The target is an HdeA/HdeB family protein from Bradyrhizobium sp. AC87j1.

Target sequence: MVPFRAAAAALLAATLMASQAEAQVMVDVSKITCDQYITQRITHTRSVNIWLSGFYAGRRNNPVLDTQQLERNGNKLSRFCESNRDMLLLDAVGALKN

Starting minibinder sequence: GLKKDPADMSPAERREAIARLERHIRRYKRDIAQIQAWLEQSAAQEAAGTLSEEALRRNAQRDEDDREELEDVREELRKLQRDLAALQS

The two are predicted to dock like this:
Amino acid sequence: MVPFRAAAAALLAATLMASQAEAQVMVDVSKITCDQYITQRITHTRSVNIWLSGFYAGRRNNPVLDTQQLERNGNKLSRFCESNRDMLLLDAVGALKN
Amino acid sequence: GLKKDPADMSPAERREAIARLERHIRRYKRDIAQIQAWLEQSAAQEAAGTLSEEALRRNAQRDEDDREELEDVREELRKLQRDLAALQS
Repeated sequence: MVPFRAAAAALLAATLMASQAEAQVMVDVSKITCDQYITQRITHTRSVNIWLSGFYAGRRNNPVLDTQQLERNGNKLSRFCESNRDMLLLDAVGALKN
Repeated sequence: GLKKDPADMSPAERREAIARLERHIRRYKRDIAQIQAWLEQSAAQEAAGTLSEEALRRNAQRDEDDREELEDVREELRKLQRDLAALQS
């Protein structure tokens, strides 16, 4: 038995342990700032965009997801937020819908 | 528009303003490229001849909106580039 196999197993175990440290967190979208949104402090901006799309579509009883419009709206929101970093994200969405 | 005259900025303030402008410029350039790609995709879909009349109307409205946004984003990009040049002169 060569010792190199034991060393390789130890390295793999260490990397797997590090990846297992992740935990799920509840997120209150009403408290997300534009800065947190564009810097991805919460999660990916695309994931937040999808959630926002579903949140407002649900209010309208609209089951259609227009994925091209989703990207267009996300681009507009990101540009707006870059210039309004201290604003709450939901306030930014409200400003753009008007 | 810059919020403060460049002559009145400390070196640290100037560096921060430059970094912020460079981030905005990169985002605006990326968005321009994406809008152009969407317009190209729309033209290809129309050339393929497979769209319904309703889909053609939706594409026409979306393309009009995209062309308007493209002009708006380009104009804002020029403003950002002028501000950056003012900080670097």

All structures and effects on binding described here come from computational prediction, not from measurements in a laboratory.

## Trial 1: Position 66

Q: What does Asp66Asn do in the binder's second helix?

A: It is predicted to be advantageous. Asp66 forms a salt bridge with target Arg72, whereas the neutral amide of Asn66 hydrogen bonds to both Arg72 and target Gln68. Nearby, binder Glu69 picks up packing and a salt bridge with Arg72, and binder Trp38 reaches Gln68. Binder Arg62 loses its hydrogen bond to Gln68 and its packing against Arg72. The gain may come from this wider exchange of partners. The variant becomes the reference, the design to beat.

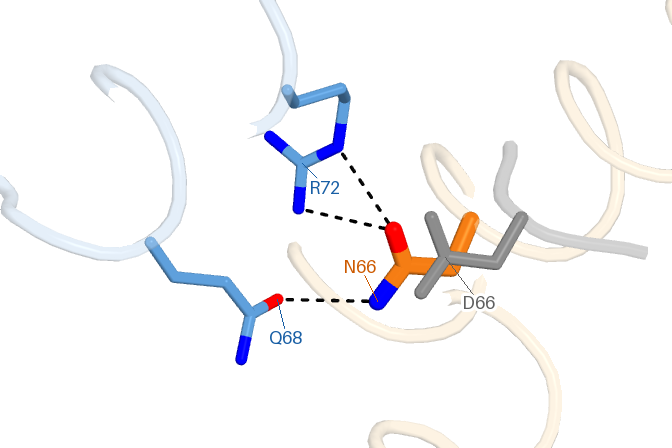
Asp66Asn beside target Gln68 and Arg72, with the old side chain in gray, the new one in orange and target residues in blue. Each close-up shows one of several predicted models, with close polar atoms joined by dashes; the description keeps to bonds found in a majority of the models.

## Trial 2: Positions 20, 23 and 38

Q: How do Arg20Tyr, Arg23Tyr and Trp38Gln fare together in the binder's first helix?

A: The set is predicted to be severely damaging, and no reliable complex emerges. In the reference, both arginines lie near the like-charged target Arg85, Arg23 pairs with target Glu82, and Trp38 rests against target Gln68, Glu71 and Arg72. Losing the salt bridge and the broad indole ring may outweigh any relief from repulsion, but the effects cannot be separated.

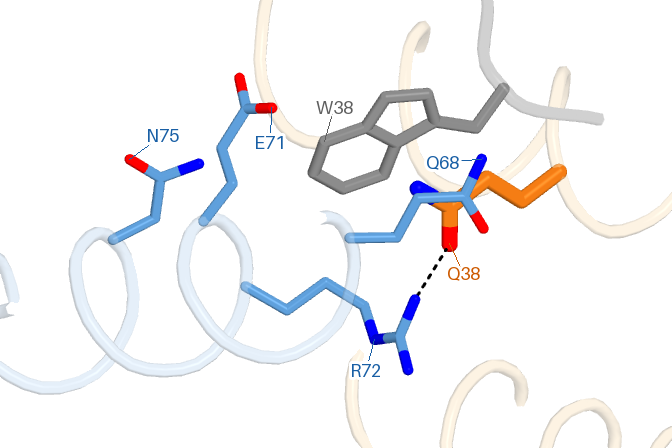
Trp38Gln with target Gln68, Glu71, Arg72 and Asn75.

## Trial 3: Position 23

Q: What happens when the binder carries Arg23Thr?

A: The replacement is predicted to be tolerated, with no clear gain, so the reference stays. The short threonine makes no lasting contact with the target, giving up the salt bridge to Glu82 but also removing a positive charge near Arg85. These effects may cancel, and binder Arg27 now packs against Glu82 as well.

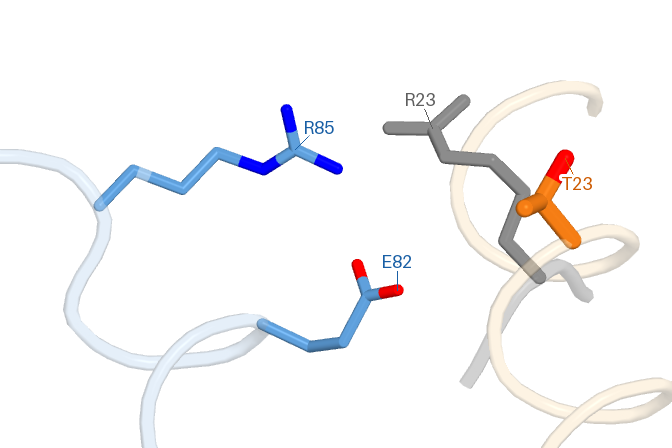
Arg23Thr near target Glu82 and Arg85.

## Trial 4: Position 69

Q: What is the effect of Glu69Leu in the binder's second helix?

A: The variant is a far poorer predicted binder and has no trustworthy docked position. Glu69 lies against target Arg72 and Lys76 and forms salt bridges with Arg72 and Arg79. Leucine offers hydrocarbon for packing but no negative charge, which probably suits this positive patch badly.

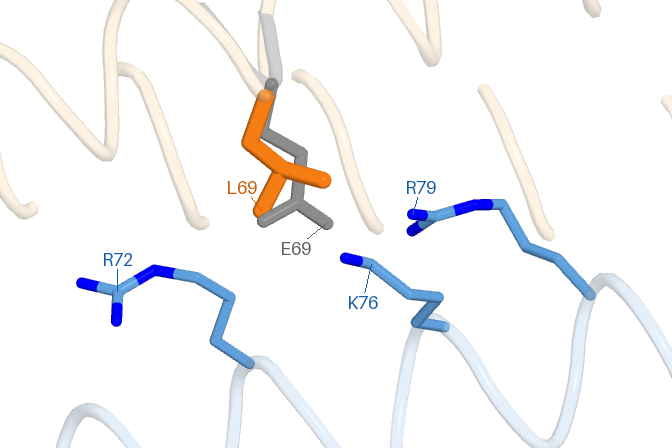
Glu69Leu overlaid on the reference pose, with target Arg72, Lys76 and Arg79.

## Trial 5: Positions 23, 27 and 69

Q: What comes of combining Arg23Lys, Arg27Ile and Glu69Gln in the binder?

A: Together they are predicted to be very harmful, leaving the placement of the binder uncertain. Lysine keeps the charge at 23. Isoleucine, however, cannot reproduce the salt bridge from Arg27 to target Glu82, and glutamine keeps the shape of Glu69 without the charge that attracts target Arg72 and Arg79. Either loss could contribute.

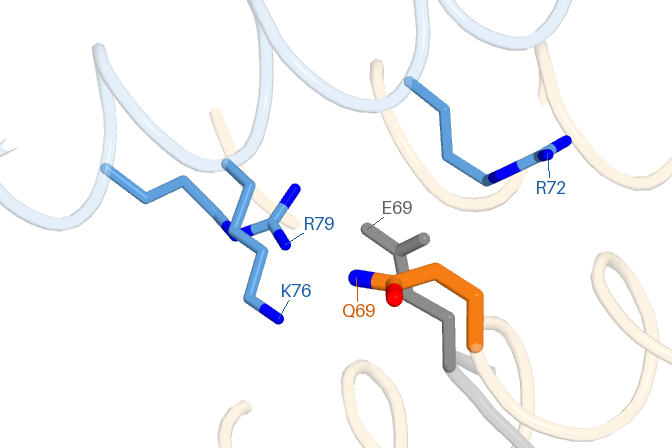
Glu69Gln with target Arg72, Lys76 and Arg79.

## Trial 6: Positions 20, 23 and 34

Q: How does the binder respond to Arg20Asp, Arg23Lys and Gln34Asn, all in its first helix?

A: It becomes a much poorer predicted binder. Aspartate might seem a good match for target Arg85, but neither Asp20 nor Lys23 holds a contact, and the salt bridge from 23 to target Glu82 disappears. Asn34, like the glutamine, only grazes target Glu71 and Asn75. Binder Arg27 also stops packing on target Ser78 and Arg79, and binder Glu69 loses its salt bridge to Arg72, suggesting a broader loosening.

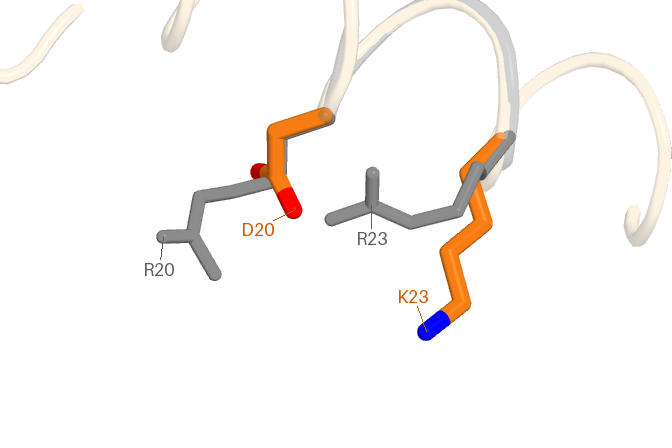
Arg23Lys and Arg20Asp, with the old binder overlaid on the new pose and no target residue near enough to draw.

## Trial 7: Positions 28, 31 and 62

Q: What do Tyr28His and Asp31Ser in the binder's first helix do alongside Arg62Asn in its second?

A: The combination is predicted to be damaging. His28 still packs on target Arg79, but Ser31 loses the aspartate's salt bridge to that residue and only brushes target Asn75. Asn62 gives up the arginine's salt bridge to target Asp66 and its packing on Gln68. Binder Asp65 replaces Glu69 in pairing with target Arg72, and binder Glu76 pairs with Arg79, apparently without making up the losses.

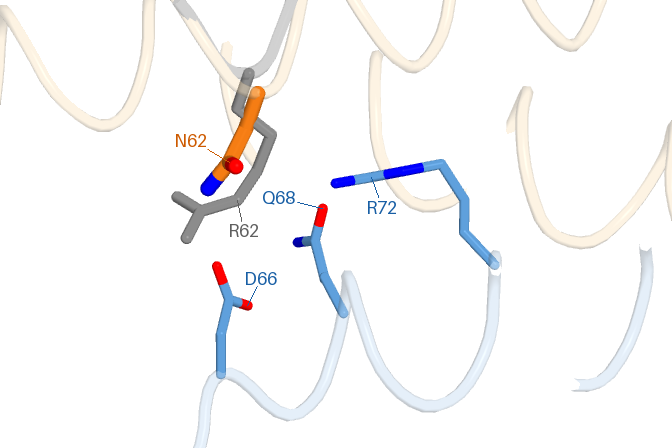
Arg62Asn with target Asp66, Gln68 and Arg72.

## Trial 8: Position 69

Q: What does Glu69Pro do to the binder?

A: Proline here is predicted to be highly damaging, and the complex cannot be modelled with confidence. Like leucine, it removes the carboxylate that pairs with target Arg72 and Arg79. It also lacks a backbone NH for helical hydrogen bonding, so it may distort the second helix.

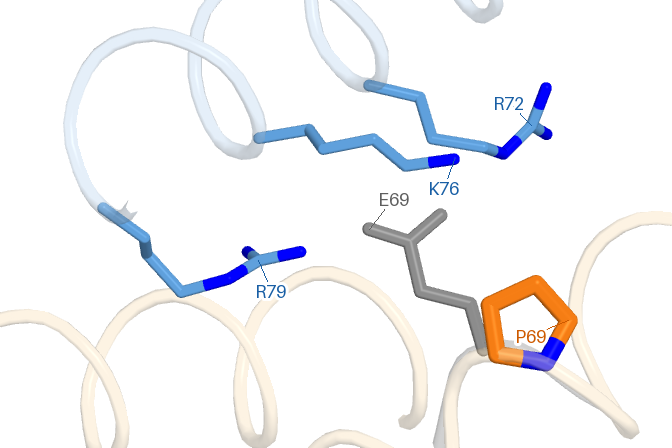
Glu69Pro overlaid on the reference pose, with target Arg72, Lys76 and Arg79.

## Trial 9: Position 38

Q: How does Trp38Asn play out in the binder's first helix?

A: It is predicted to be harmful. Asn38 still packs on target Gln68 and hydrogen bonds to Glu71, but no longer lies against Arg72. Binder Gln34 comes to rest on Glu71, and the salt bridge to Arg72 passes from binder Glu69 to Asp65. A small amide seems an incomplete substitute for the wide surface of tryptophan.

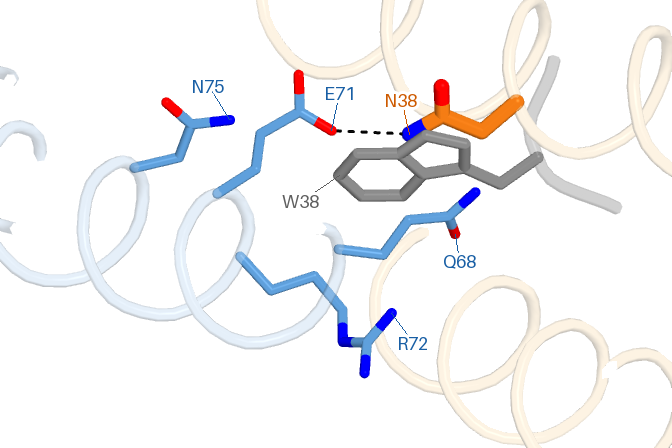
Trp38Asn with target Gln68, Glu71, Arg72 and Asn75.

## Trial 10: Position 62

Q: What does Arg62Asn do in the binder on its own?

A: It is predicted to be harmless but no improvement, so it is not kept. Asn62 makes only glancing contact with the target, losing the salt bridge to Asp66 and the packing on Gln68. Removing a positive charge beside target Arg72 may compensate, and binder Asp65 again takes over that arginine's salt bridge from Glu69. The damage in trial 7 therefore probably involves positions 28 or 31.

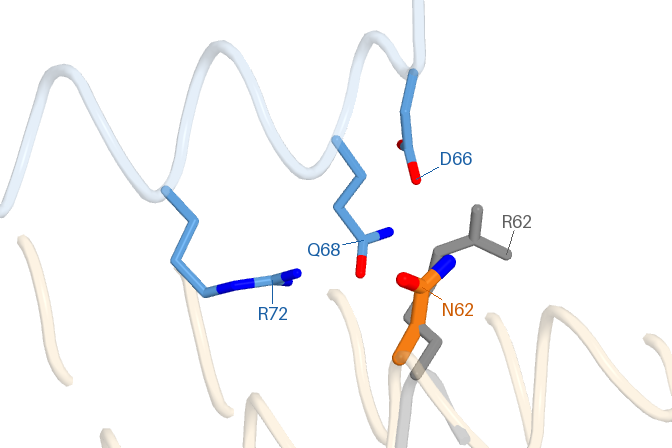
Arg62Asn beside target Asp66, Gln68 and Arg72.

## Trial 11: Position 69

Q: What follows from Glu69Arg in the binder?

A: A far poorer predicted binder results, with no dependable pose. The replacement removes the glutamate's salt bridges and puts a positive charge where it would face target Arg72, Lys76 and Arg79. Leucine, proline and arginine differ greatly, yet all lack the negative charge, which is the simplest explanation for their shared outcome.

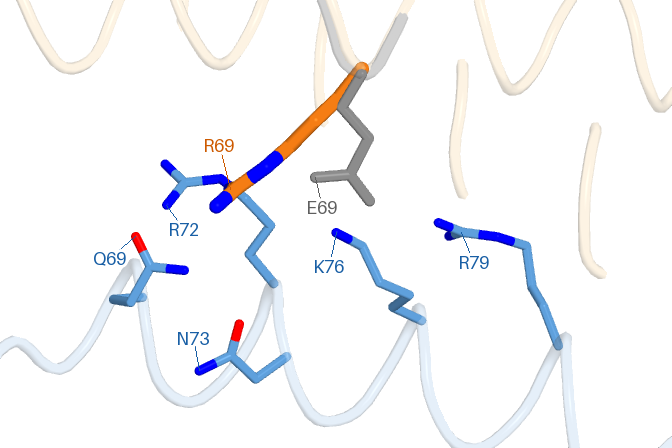
Glu69Arg overlaid on the reference pose, with target residues including Arg72, Lys76 and Arg79.

## Trial 12: Position 27

Q: How does Arg27Asn affect the binder's first helix face?

A: This replacement is predicted to be damaging. Arg27 lays its long side chain against target Ser78 and Arg79 and forms a salt bridge with Glu82, while Asn27 keeps no stable contact. Reach and positive charge both seem useful here, and this arginine is harder to spare than Arg23.

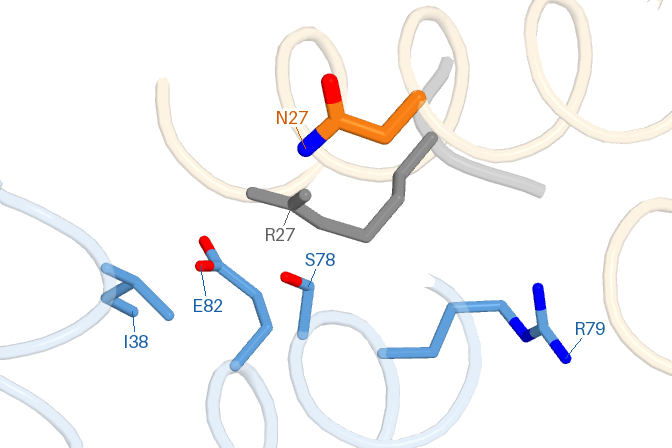
Arg27Asn with target Ile38, Ser78, Arg79 and Glu82.

## Trial 13: Position 38

Q: What is the result of Trp38Arg in the binder?

A: It is predicted to be very harmful, and no convincing binding arrangement is found. Arginine could in principle pair with target Glu71, but it removes the ring that covers Gln68, Glu71 and Arg72 and brings a like charge toward Arg72. That repulsion may be why it fares worse than asparagine.

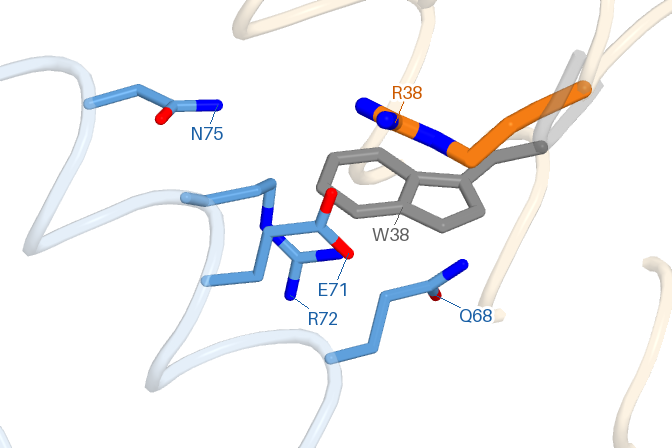
Trp38Arg with target Gln68, Glu71, Arg72 and Asn75.

## Trial 14: Positions 28, 31 and 38

Q: How does a binder with Tyr28Thr, Asp31Gln and Trp38Arg compare?

A: It is a much poorer predicted binder, again without a reliable pose. The replacements remove the tyrosine ring and the aspartate charge that meet target Arg79, along with the tryptophan. Since Trp38Arg does comparable harm alone, this trial says little about the other two.

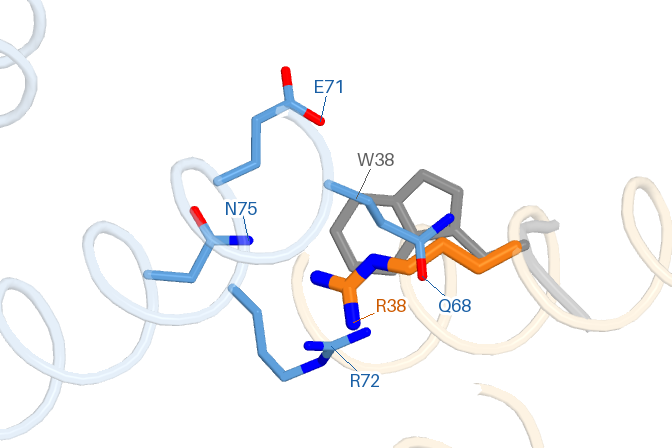
Trp38Arg overlaid on the reference pose, with target Gln68, Glu71, Arg72 and Asn75.

## Trial 15: Positions 3, 28 and 34

Q: What happens with Lys3Arg in a binder loop, plus Tyr28Ala and Gln34Arg in the first helix?

A: The trio is predicted to be strongly damaging. Position 3 has no persistent target contact before or after. Arg34 gains packing and a salt bridge with target Glu71, while Ala28 loses contact with target Arg79, and binder Asp65 pairs with Arg72 in place of Glu69. Alanine may be too small at 28, but the contacts do not single out a cause.

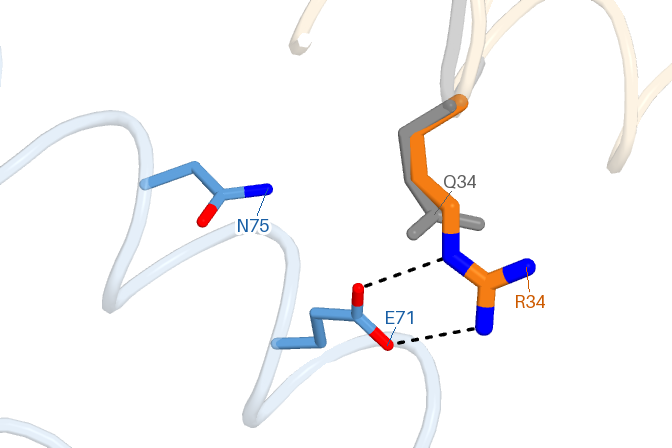
Gln34Arg with target Glu71 and Asn75.

## Trial 16: Position 31

Q: What does Asp31Tyr do in the binder's first helix?

A: The prediction is that it is severely harmful, with the binder's position left unresolved. Asp31 sits against target Asn75 and forms a salt bridge with Arg79. Tyrosine removes the charge and may be too bulky for the space. The serine and glutamine variants also lack this charge and fare badly, though both carry other replacements.

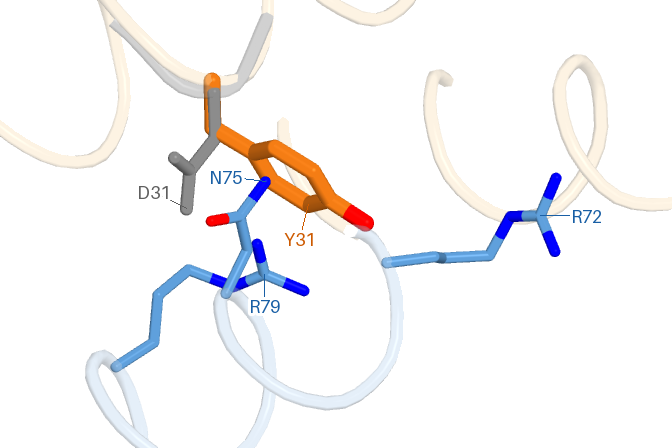
Asp31Tyr overlaid on the reference pose, with target Arg72, Asn75 and Arg79.

## Trial 17: Position 28

Q: How does the binder fare with Tyr28Thr alone?

A: The replacement is predicted to be helpful, and it joins Asp66Asn in the reference. Thr28 still packs on target Arg79, which now also packs with binder Val73 and forms a salt bridge with binder Glu76. The salt bridges from binder Arg23 to Glu82 and from binder Glu69 to Arg72 are lost. Threonine may give Arg79 room to engage the second helix while keeping a contact that alanine lacks.

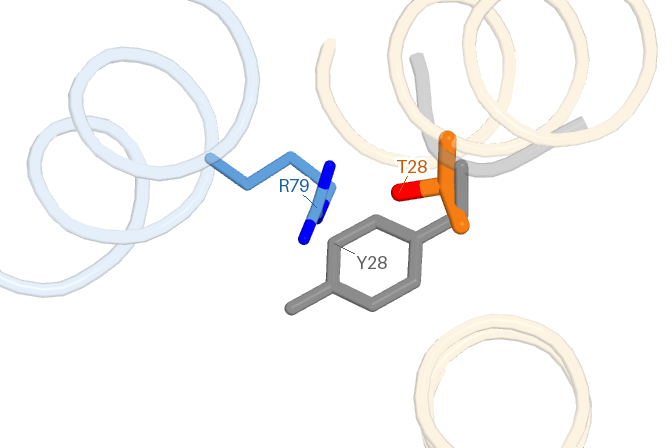
Tyr28Thr beside target Arg79.

## Trial 18: Positions 35, 46 and 62

Q: What do Ile35Thr and Glu46Arg in the binder's first helix do together with Arg62Asn?

A: They give a better predicted binder, and all three are kept. Positions 35 and 46 make no sustained target contact in either form. Asn62 loses the salt bridge to target Asp66, but this time hydrogen bonds to Gln68 and Arg72 while packing on Gln68. Binder Arg23 pairs with Glu82 again and binder Asp65 with Arg72, whereas Trp38 leaves Arg72 and Asn66 loses its hydrogen bond to Gln68. Arg62Asn alone makes little difference in the earlier reference, so no single replacement can take the credit.

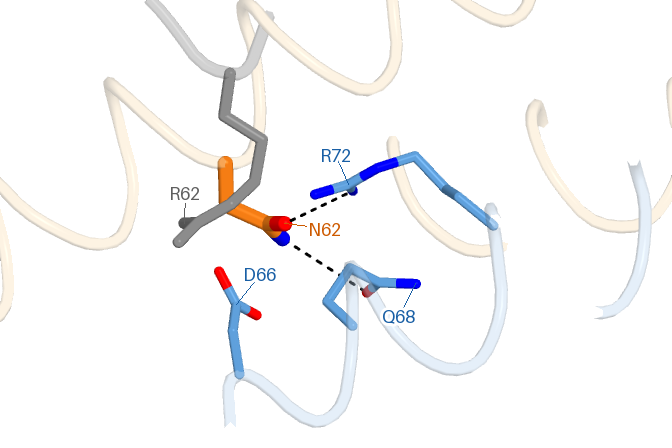
Arg62Asn with target Asp66, Gln68 and Arg72.

## The resulting design

The best design overall is that of trial 18, carrying Tyr28Thr, Ile35Thr, Glu46Arg, Arg62Asn and Asp66Asn. It is a far better predicted binder than the start, with a confidently modelled interface.

Final sequence: GLKKDPADMSPAERREAIARLERHIRRTKRDIAQTQAWLEQSAAQRAAGTLSEEALRRNAQNDEDNREELEDVREELRKLQRDLAALQS

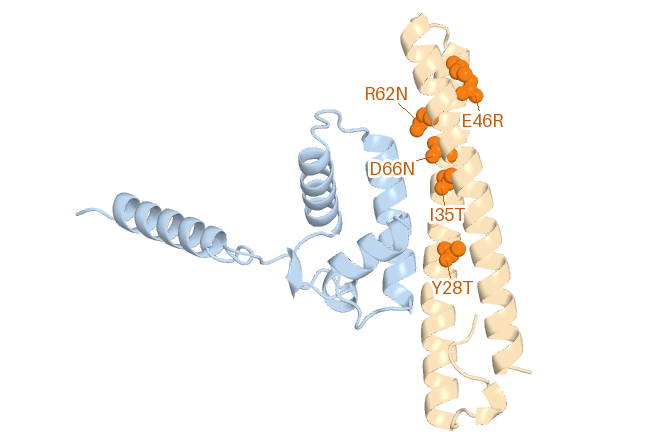
The final complex, with the target in pale blue, the binder in pale orange and side chains that differ from the start as orange spheres.

## What this target wants

The predictions favor acidic side chains facing the target's positive helical stretch of Arg72, Lys76 and Arg79. Target Arg79 is the hub, pairing with binder Asp31, Glu69 and Glu76 and packing against His24, Arg27, Thr28 and Val73. At 28, a compact threonine is preferred to tyrosine.

Around target Gln68 and Arg72, the favored arrangement has hydrogen-bonding asparagines at binder positions 62 and 66, with Asp65 supplying the negative charge. The broad ring of binder Trp38 covers target Gln68 and Glu71. At the other end, target Glu82 is best met by the long, positive Arg27, with binder Arg23 more dispensable.

The predictions argue against removing the acid at binder position 69, putting a bulky neutral residue at 31, shortening Arg27 to asparagine, or exchanging Trp38 for a small amide or a positive charge.